# Changing side chains on a minibinder for a Nocardia oxidoreductase

The target is a deazaflavin-dependent oxidoreductase of the nitroreductase family, from Nocardia.

Target sequence: MAAKYQAGPFRRVINRAVMALAARGAGPDGMYILETIGRRSGRARRNPVRIIEFDGERWLVSPYGEVGWVHNVRARDVVLLRRGNDEQRVWAEAVHGERAGHVLHHYVKKAPVTTPYFDASPRSAPGVFTAEAHRHPVFLLHGWSETP

Starting binder sequence: SRLERRARRLLARMSPESRREYEQLRRRPASSSSDWIASYYRFVRILASIPEAASLSSREFREIFWRLFRRLR

Co-folded model of the target and the binder:
């Protein structure tokens, strides 16, 4: 049975540490600070995320489901990715179905610490993740200069 | 287009205060373009004061911003 995301005191400390590393350009490859706009406040909200490369594209994934930053992205899909001095303006396209399932399979292999949040495992066929893709939001990232 | 008409209606519904903020934001030169996200955030806040903007999808909002702030591209 998949675990649910719970933010405790240790999780908050770990997230702050990961954010501090990413702010200095450190940490695992693909670790960024995601900056979104809070739905009600209009203020910047920041969260650590792991951006993965798959099928020639870059992907933003929430293995934990519909957490706060996901709601922000759905409401206003232009966001900032920052790692050290690297700042990237991107917009996020929600992706569903089979394509999302394949992305999730790749994500779990790249970030195996997230495995407990999935019913499928890294050893499952990529298409098996499709059945639970609705519980793990997946977004395709586009550069700012790419028009719709 | 429908999106252009919707954008015009939203602009027409701005309070005088929001209109001044919008015009200030539009008049800034796109010199560095280093803080386009700050312009995007300010536009989000300006439109948050307009109830009709709540029905905009994220795509519609992004496209309106691109049309109105082409210098920041």
């Amino acid at each position: 049975m998949a675990a649910k995301y719970q933010a405790g005191p240790f999780r908050r400390v770990i997230n702050r540490a990961v954010m501090a590393l990413a702010a200095r350009g450190a940490g695992p490859d693909g670790m960024y600070i995601l900056e979104t706009i809070g739905r009600r406040s209009g203020r910047a909200r920041r969260n650590p995320v792991r951006i993965i490369e798959f099928d020639g594209e870059r992907w933003l994934v929430s293995p934990y489901g519909e957490v706060g930053w996901v709601h922000n992205v759905r409401a206003r899909d232009v966001v900032l990715l920052r790692r050290g001095n690297d700042e990237q303006r991107v917009w996020a396209e929600a992706v569903h179905g089979e394509r999302a399932g394949h992305v999730l399979h790749h994500y779990v292999k790249k970030a195996p610490v997230t495995t407990p949040y999935f019913d499928a495992s890294p050893r499952s066929a990529p298409g098996v993740f499709t059945a639970e893709a609705h519980r793990h939001p997946v977004f395709l990232l586009h550069g700012w200069s790419e028009t719709p | 287009s429908r999106l252009e008409r919707r954008a015009r209606r939203l602009l027409a519904r701005m309070s005088p205060e929001s209109r001044r903020e919008y015009e200030q934001l539009r008049r800034r030169p796109a010199s560095s373009s280093s803080d386009w996200i700050a312009s995007y955030y300010r536009f989000v806040r300006i439109l948050a004061s307009i109830p009709e903007a709540a029905s905009l999808s994220s795509r519609e909002f992004r496209e309106i911003f691109w049309r109105l702030f082409r210098r920041l591209r």

All structures and effects on binding described here are computer predictions, not measurements.

Mutant 1. The starting binder is the first working design, and in its fourth helix Arg62 changes to Gln and Glu63 to Phe. Arg62 forms a salt bridge with target Asp77 and lies against Val78 and Trp91, while Glu63 touches target Pro148. The result is a large predicted loss, with no reliable placement on the target. Neutral Gln cannot supply the salt bridge, a plausible cause, though Phe63 may contribute.

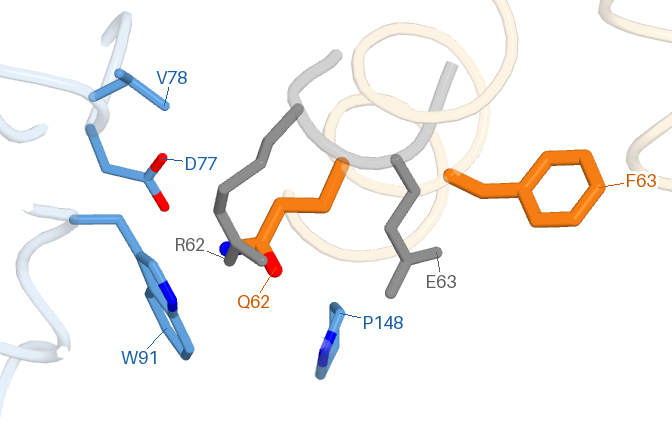
Arg62 to Gln and Glu63 to Phe, overlaid on the working design's pose near target Asp77, Val78, Trp91 and Pro148, with old side chains gray, new ones orange and target residues blue. Throughout, dashed lines are the polar contacts of just the one model drawn; the text follows the consensus of the predictions, so the two can differ.

Mutant 2. Leu72 to Ala shortens a binder loop residue that only grazes target Arg89 and Trp144. This mutant is predicted to bind worse, and its position on the target is uncertain. Such faint contacts do not explain the loss; perhaps Leu72 helps support the binder's own fold.

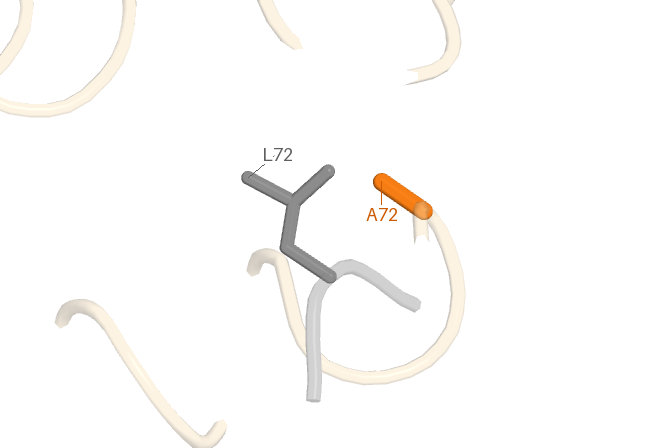
Leu72 to Ala, with no target residue near enough to be drawn.

Mutant 3. Tyr40, in the binder's third helix, rests on target Arg76 and Val78 and changes to Gln. A large predicted loss follows, and no dependable pose emerges. An aromatic ring offers a broad surface to a valine and to the hydrocarbon stem of an arginine, which the smaller, polar Gln probably cannot match.

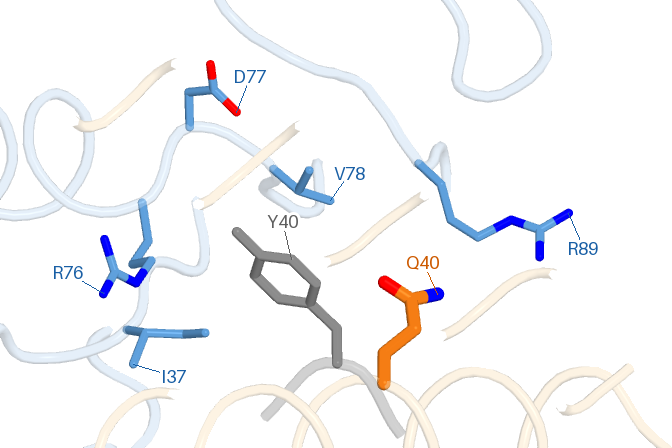
Tyr40 to Gln, overlaid on the working design's pose near target Arg76, Val78 and Arg89.

Mutant 4. The changes are Arg45 to Met in the third helix and Glu63 to Arg in the fourth. Arg45 hydrogen-bonds to the backbone of target Gly42, and Glu63 touches target Pro148. The mutant is predicted to bind far worse and cannot be placed with confidence. Met cannot donate that hydrogen bond, and Arg63 reverses a charge, so either could be responsible.

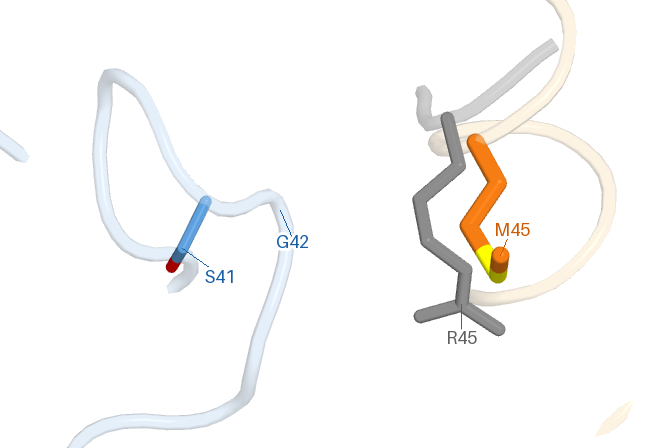
Arg45 to Met, overlaid on the working design's pose beside target Ser41 and Gly42.

Mutant 5. Ser58 to Tyr alters a fourth-helix residue that hydrogen-bonds to target Asp77 and the backbone of Arg74, and also touches Arg76. The predicted loss is large, leaving the binding pose unclear. Serine fits close against this stretch of the target, where a bulky ring likely has too little room and would disrupt the hydrogen bonds.

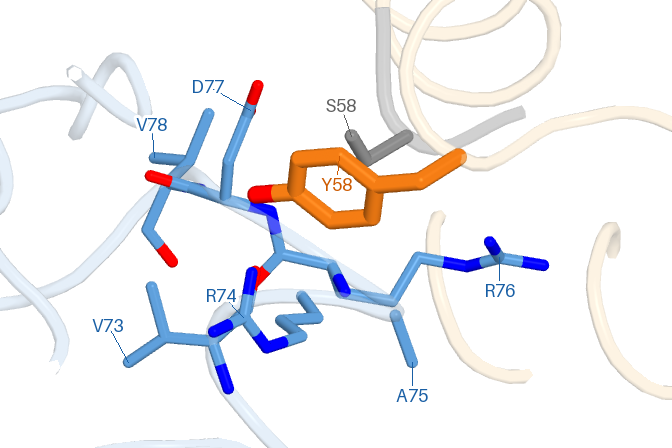
Ser58 to Tyr, overlaid on the working design's pose near target Arg74, Ala75, Arg76 and Asp77.

Mutant 6. Trp66, in the fourth helix, lies against target Trp144, Thr147 and Pro148 and changes to Lys. This brings a large predicted gain, and the mutant becomes the working design. Lys66 still touches Trp144 and now hydrogen-bonds to its backbone. The binder also shifts: its Ser33 meets target Leu80 and bonds to Glu87, its Ser34 bonds to target Glu35, and its Tyr41 leaves target Glu35 and Ala44. A slender chain with a hydrogen-bonding tip may let the whole binder settle better than the rigid ring does.

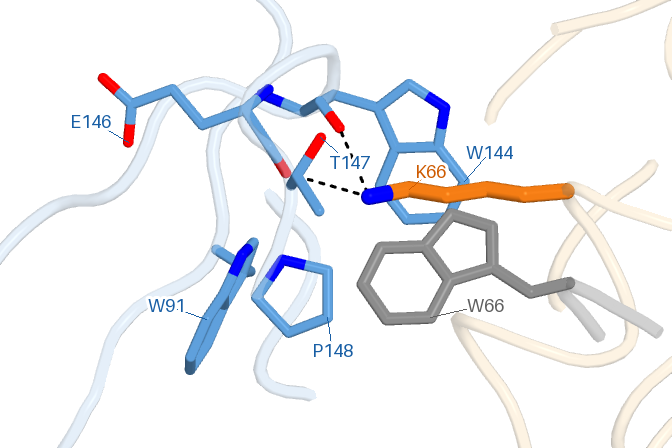
Trp66 to Lys, with target Trp144, Glu146, Thr147 and Pro148.

Mutant 7. Phe65 changes to Trp and the binder's last residue, Arg73, to Gly. Phe65 leans on target Trp144 from the fourth helix, and Arg73 hydrogen-bonds to target Ser145. Predicted binding is essentially unchanged, so neither change is kept. Trp65 maintains the contact with Trp144, and the Gly73 backbone bonds to that same residue. Each seems to trade one interaction for a similar one, although opposing effects could also cancel.

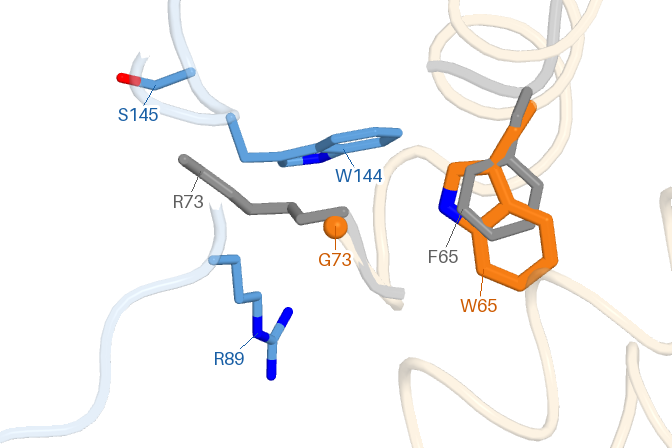
Phe65 to Trp and Arg73 to Gly, with target Arg89, Trp144 and Ser145.

Mutant 8. Tyr41 to Asn replaces a third-helix ring that now covers target Ile37, Arg76 and Val78 and hydrogen-bonds to the backbone of Asp77 and Val78. The mutant is predicted to bind much worse. Asn41 touches target Ile37 and bonds to Arg76, but loses Val78 and the backbone bonds. It is probably too short to combine packing with distant hydrogen bonding as tyrosine does.

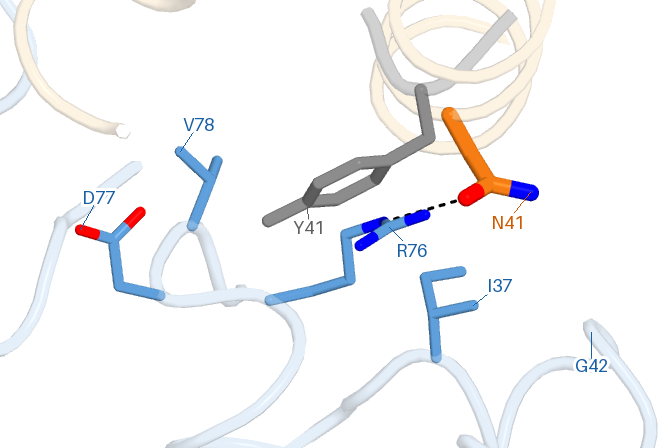
Tyr41 to Asn, with target Ile37, Arg76, Asp77 and Val78.

Mutant 9. Binder Tyr40, which in the current pose contacts target Val78 and Trp144, changes to Lys. There is a large predicted loss, and no trustworthy complex is found. As with Gln earlier, a flexible chain with a polar end seems a poor substitute for a ring against this largely nonpolar patch.

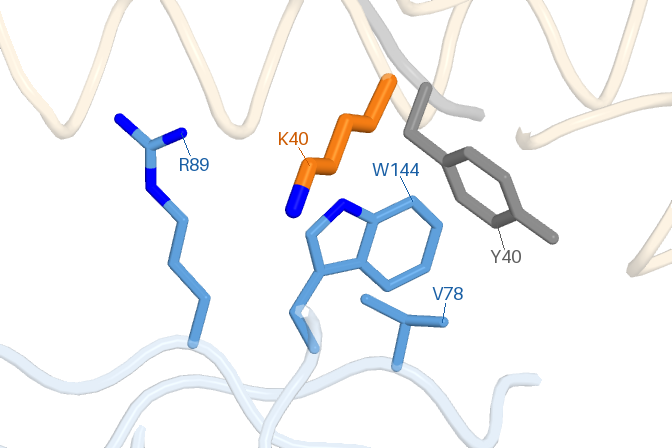
Tyr40 to Lys, overlaid on the working design's pose near target Val78, Arg89 and Trp144.

Mutant 10. Ser33 changes to Ala in the third helix, and Arg73 to Tyr at the binder's end. Ser33 touches target Leu80 and hydrogen-bonds to Glu87, while Arg73 bonds to target Ser145. Together they give a large predicted loss and an uncertain pose. Ala lacks the hydroxyl that bonds to Glu87, but the effect of that cannot be separated from the new ring at position 73.

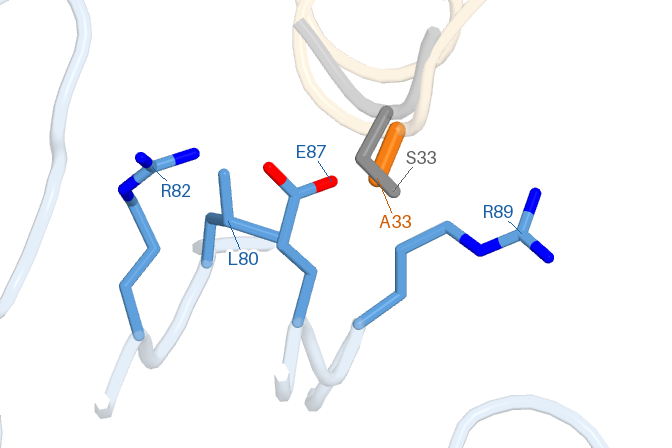
Ser33 to Ala, with target Leu80, Arg82, Glu87 and Arg89.

Mutant 11. Tyr41 to Lys revisits the binder residue that spans target Ile37, Arg76 and Val78 and bonds to the nearby backbone. This mutant is predicted to bind far worse, with no convincing placement. Lys has length but no flat face, and it would bring positive charge near target Arg76. Taken with the Asn result, this suggests that the ring itself matters.

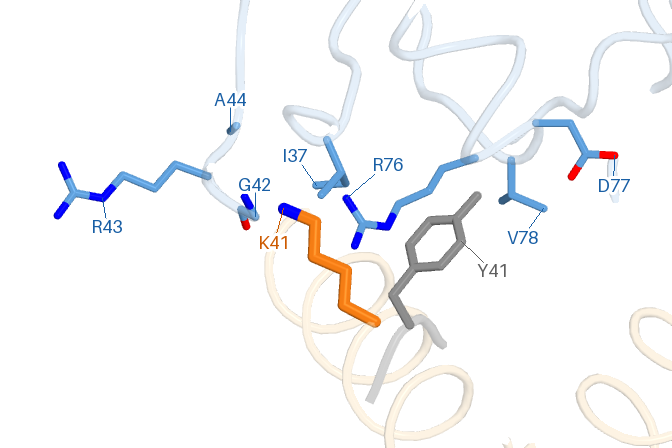
Tyr41 to Lys, overlaid on the working design's pose near target Ile37, Arg76, Asp77 and Val78.

Mutant 12. Arg62 changes to Pro and Glu63 to Lys. Arg62 pairs with target Asp77 and lies along Val78, Trp91 and Trp144, whereas Glu63 only brushes target Pro148. The outcome is a large predicted loss without a well-defined pose. Proline removes the salt bridge and tends to break helices, making it the likelier culprit, though Lys63 is not tested alone.

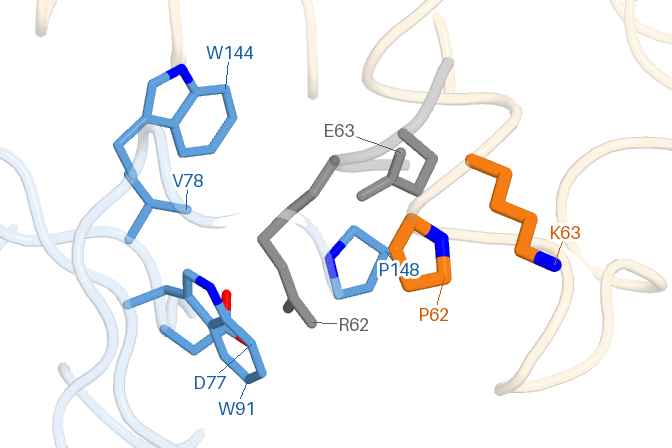
Arg62 to Pro and Glu63 to Lys, overlaid on the working design's pose near target Asp77, Trp91, Trp144 and Pro148.

Mutant 13. The binder's Ile37 changes to Leu in the third helix, and Ser58 to Asn in the fourth. Binder Ile37 sits on the target's Ile37, Val78, Val79 and Leu80, while Ser58 now makes only faint contact with target Asp77. The mutant is predicted to bind better and becomes the working design. Leu37 exchanges target Val79 for Glu35, and Asn58 touches target Asp77 and hydrogen-bonds to Arg76 and the backbone of Ala75. Binder Val44 also meets target Arg76, while binder Ser34 loses a bond to target Arg82. Asn may bridge a gap that Ser no longer spans, but Leu37 could share the credit.

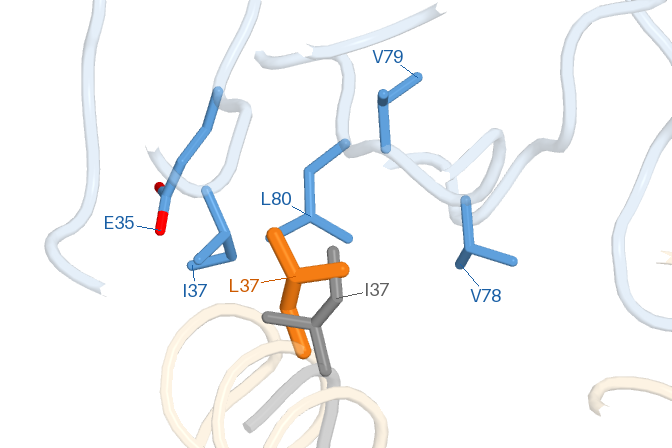
Binder Ile37 to Leu, with target Glu35, Ile37, Val78, Val79 and Leu80.

Mutant 14. In the third helix, Ser34 changes to Lys and Val44 to Trp. Ser34 hydrogen-bonds to target Glu35, and Val44 touches target Arg76. The predicted loss is large. Lys34 ends up near the like charge of target Arg46, and Trp44 contacts Arg76 while binder Tyr41 loses it and touches target Gly42. Both charge repulsion and crowding are plausible causes.

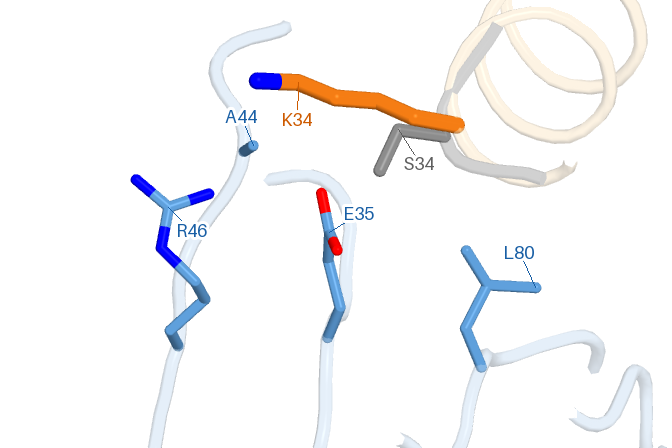
Ser34 to Lys, with target Glu35, Ala44, Arg46 and Leu80.

Mutant 15. Arg62 changes to Trp and Lys66 to Ile. Arg62 holds the salt bridge to target Asp77, and Lys66 bonds to the backbone of target Trp144. The pair is predicted to bind much worse. Trp62 lies against target Val78, Val90, Trp91 and Trp144, and Ile66 against Trp144 and Thr147, but both polar links are gone. The pose shifts, drawing binder Tyr40 off target Trp144 and Val44 off target Arg76. Extra nonpolar surface apparently does not compensate.

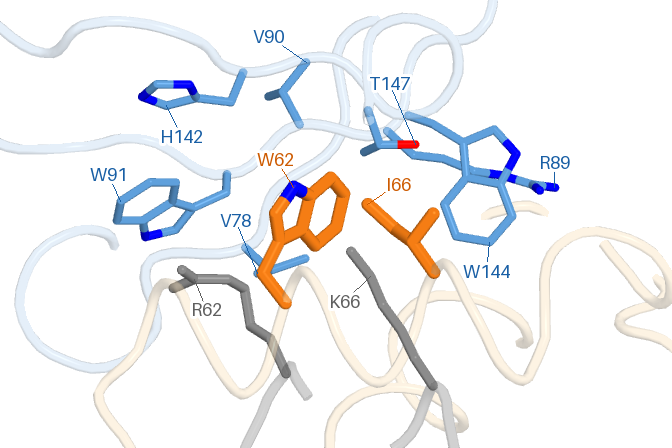
Arg62 to Trp and Lys66 to Ile, with target Val78, Val90, Trp91, Trp144 and Thr147.

Mutant 16. Phe65 to Met and Lys66 to Gln alter neighbors that both touch target Trp144, with Lys66 also bonding to its backbone. A large predicted loss results. Gln66 preserves both of its interactions, but Met65 hardly reaches Trp144, and binder Asn58 loses its hold on target Arg76 and Asp77. The missing ring at 65 is a reasonable suspect, though the missing charge at 66 may also count.

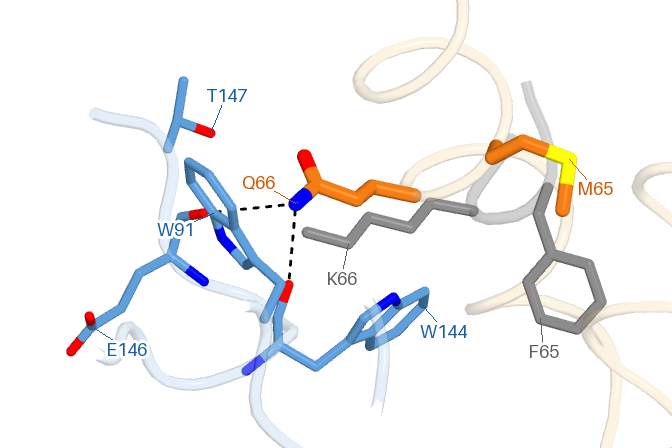
Phe65 to Met and Lys66 to Gln, with target Trp91, Trp144, Glu146 and Thr147.

Mutant 17. Trp36 to Phe changes a third-helix residue that stretches across target Val78, Leu80, Arg89 and Trp144. The mutant is predicted to bind worse. Phe36 no longer reaches Leu80, and the bonds from binder Ser34 to target Glu35 and from binder Asn58 to target Arg76 disappear. The larger double ring probably fills this site more completely and steadies the pose.

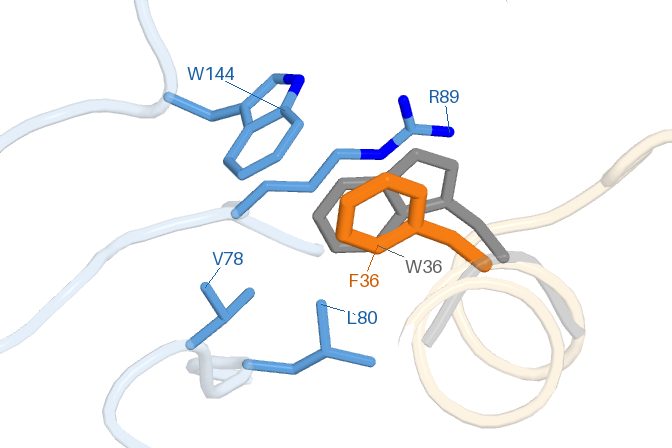
Trp36 to Phe, with target Val78, Leu80, Arg89 and Trp144.

Mutant 18. Ser33 changes to Gln and Ser34 to Ala; these binder serines hydrogen-bond to target Glu87 and Glu35, respectively. The prediction is about level with the working design, which is retained. Gln33 still touches target Leu80 and Glu87 but bonds to Arg89, while Ala34 only skims target Glu35 and Leu80. Neither original bond appears essential, perhaps because the new one compensates.

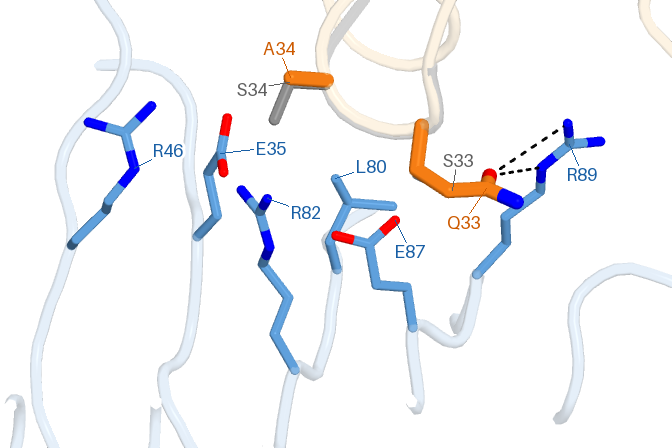
Ser33 to Gln and Ser34 to Ala, with target Glu35, Leu80, Glu87 and Arg89.

Mutant 19. Tyr40 changes to Arg and Arg62 to Leu. Both binder residues contact target Val78 and Trp144, and Arg62 also touches Trp91 and pairs with Asp77. This mutant is predicted to bind far worse, and its placement is unreliable. Losing either the ring or the salt bridge could account for this, in line with earlier changes at both positions.

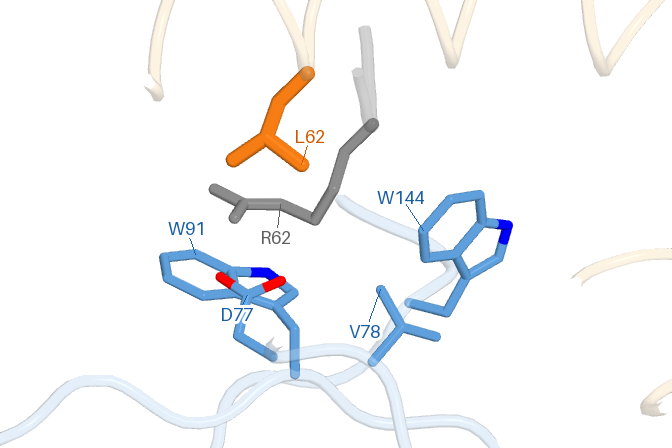
Arg62 to Leu, overlaid on the working design's pose near target Asp77, Val78, Trp91 and Trp144.

The best design overall is mutant 13, which carries Trp66 to Lys, Ile37 to Leu and Ser58 to Asn. It is predicted to bind far better than the starting binder, with a confidently modelled interface.

Final binder sequence: SRLERRARRLLARMSPESRREYEQLRRRPASSSSDWLASYYRFVRILASIPEAASLSNREFREIFKRLFRRLR

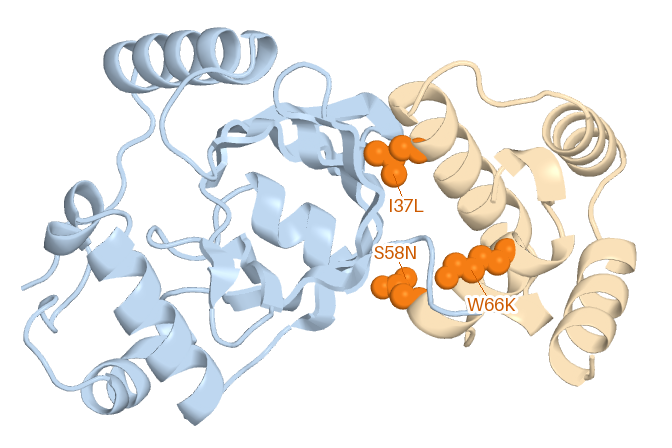
The final complex, with the target pale blue, the binder pale orange and the side chains that differ from the start as orange spheres.

For this target, the predictions favor aromatic and other nonpolar side chains over the surface formed by its Ile37, Val78, Leu80 and Trp144. On the binder's third helix, that means Trp36, Tyr40 and Tyr41, with Leu37 alongside. Single changes support the large ring at 36 and the rings at 40 and 41, where Tyr41 also bonds to the backbone of target Arg76 and Val78.

On the fourth helix, the predictions favor well-placed polar groups. Lys66 reaches the backbone of target Trp144 and gives the clearest predicted gain, and an aromatic residue at 65 appears to suit that tryptophan's side chain. Arg62 pairs with target Asp77, and every mutant lacking it is predicted to bind far worse, although each carries a second change. Asn58, introduced together with Leu37, offers a compact hydrogen-bonding group to target Ala75 and Arg76. Binder positions 33 and 34 allow some variation, while Leu72 is worth keeping for reasons its contacts do not reveal.

The predictions argue against flexible polar residues in place of the binder's tyrosines, a bulky ring at 58, and trading the polar links at 62 and 66 for nonpolar bulk. More tentatively, they also disfavor positive charge at 34, close to target Arg46.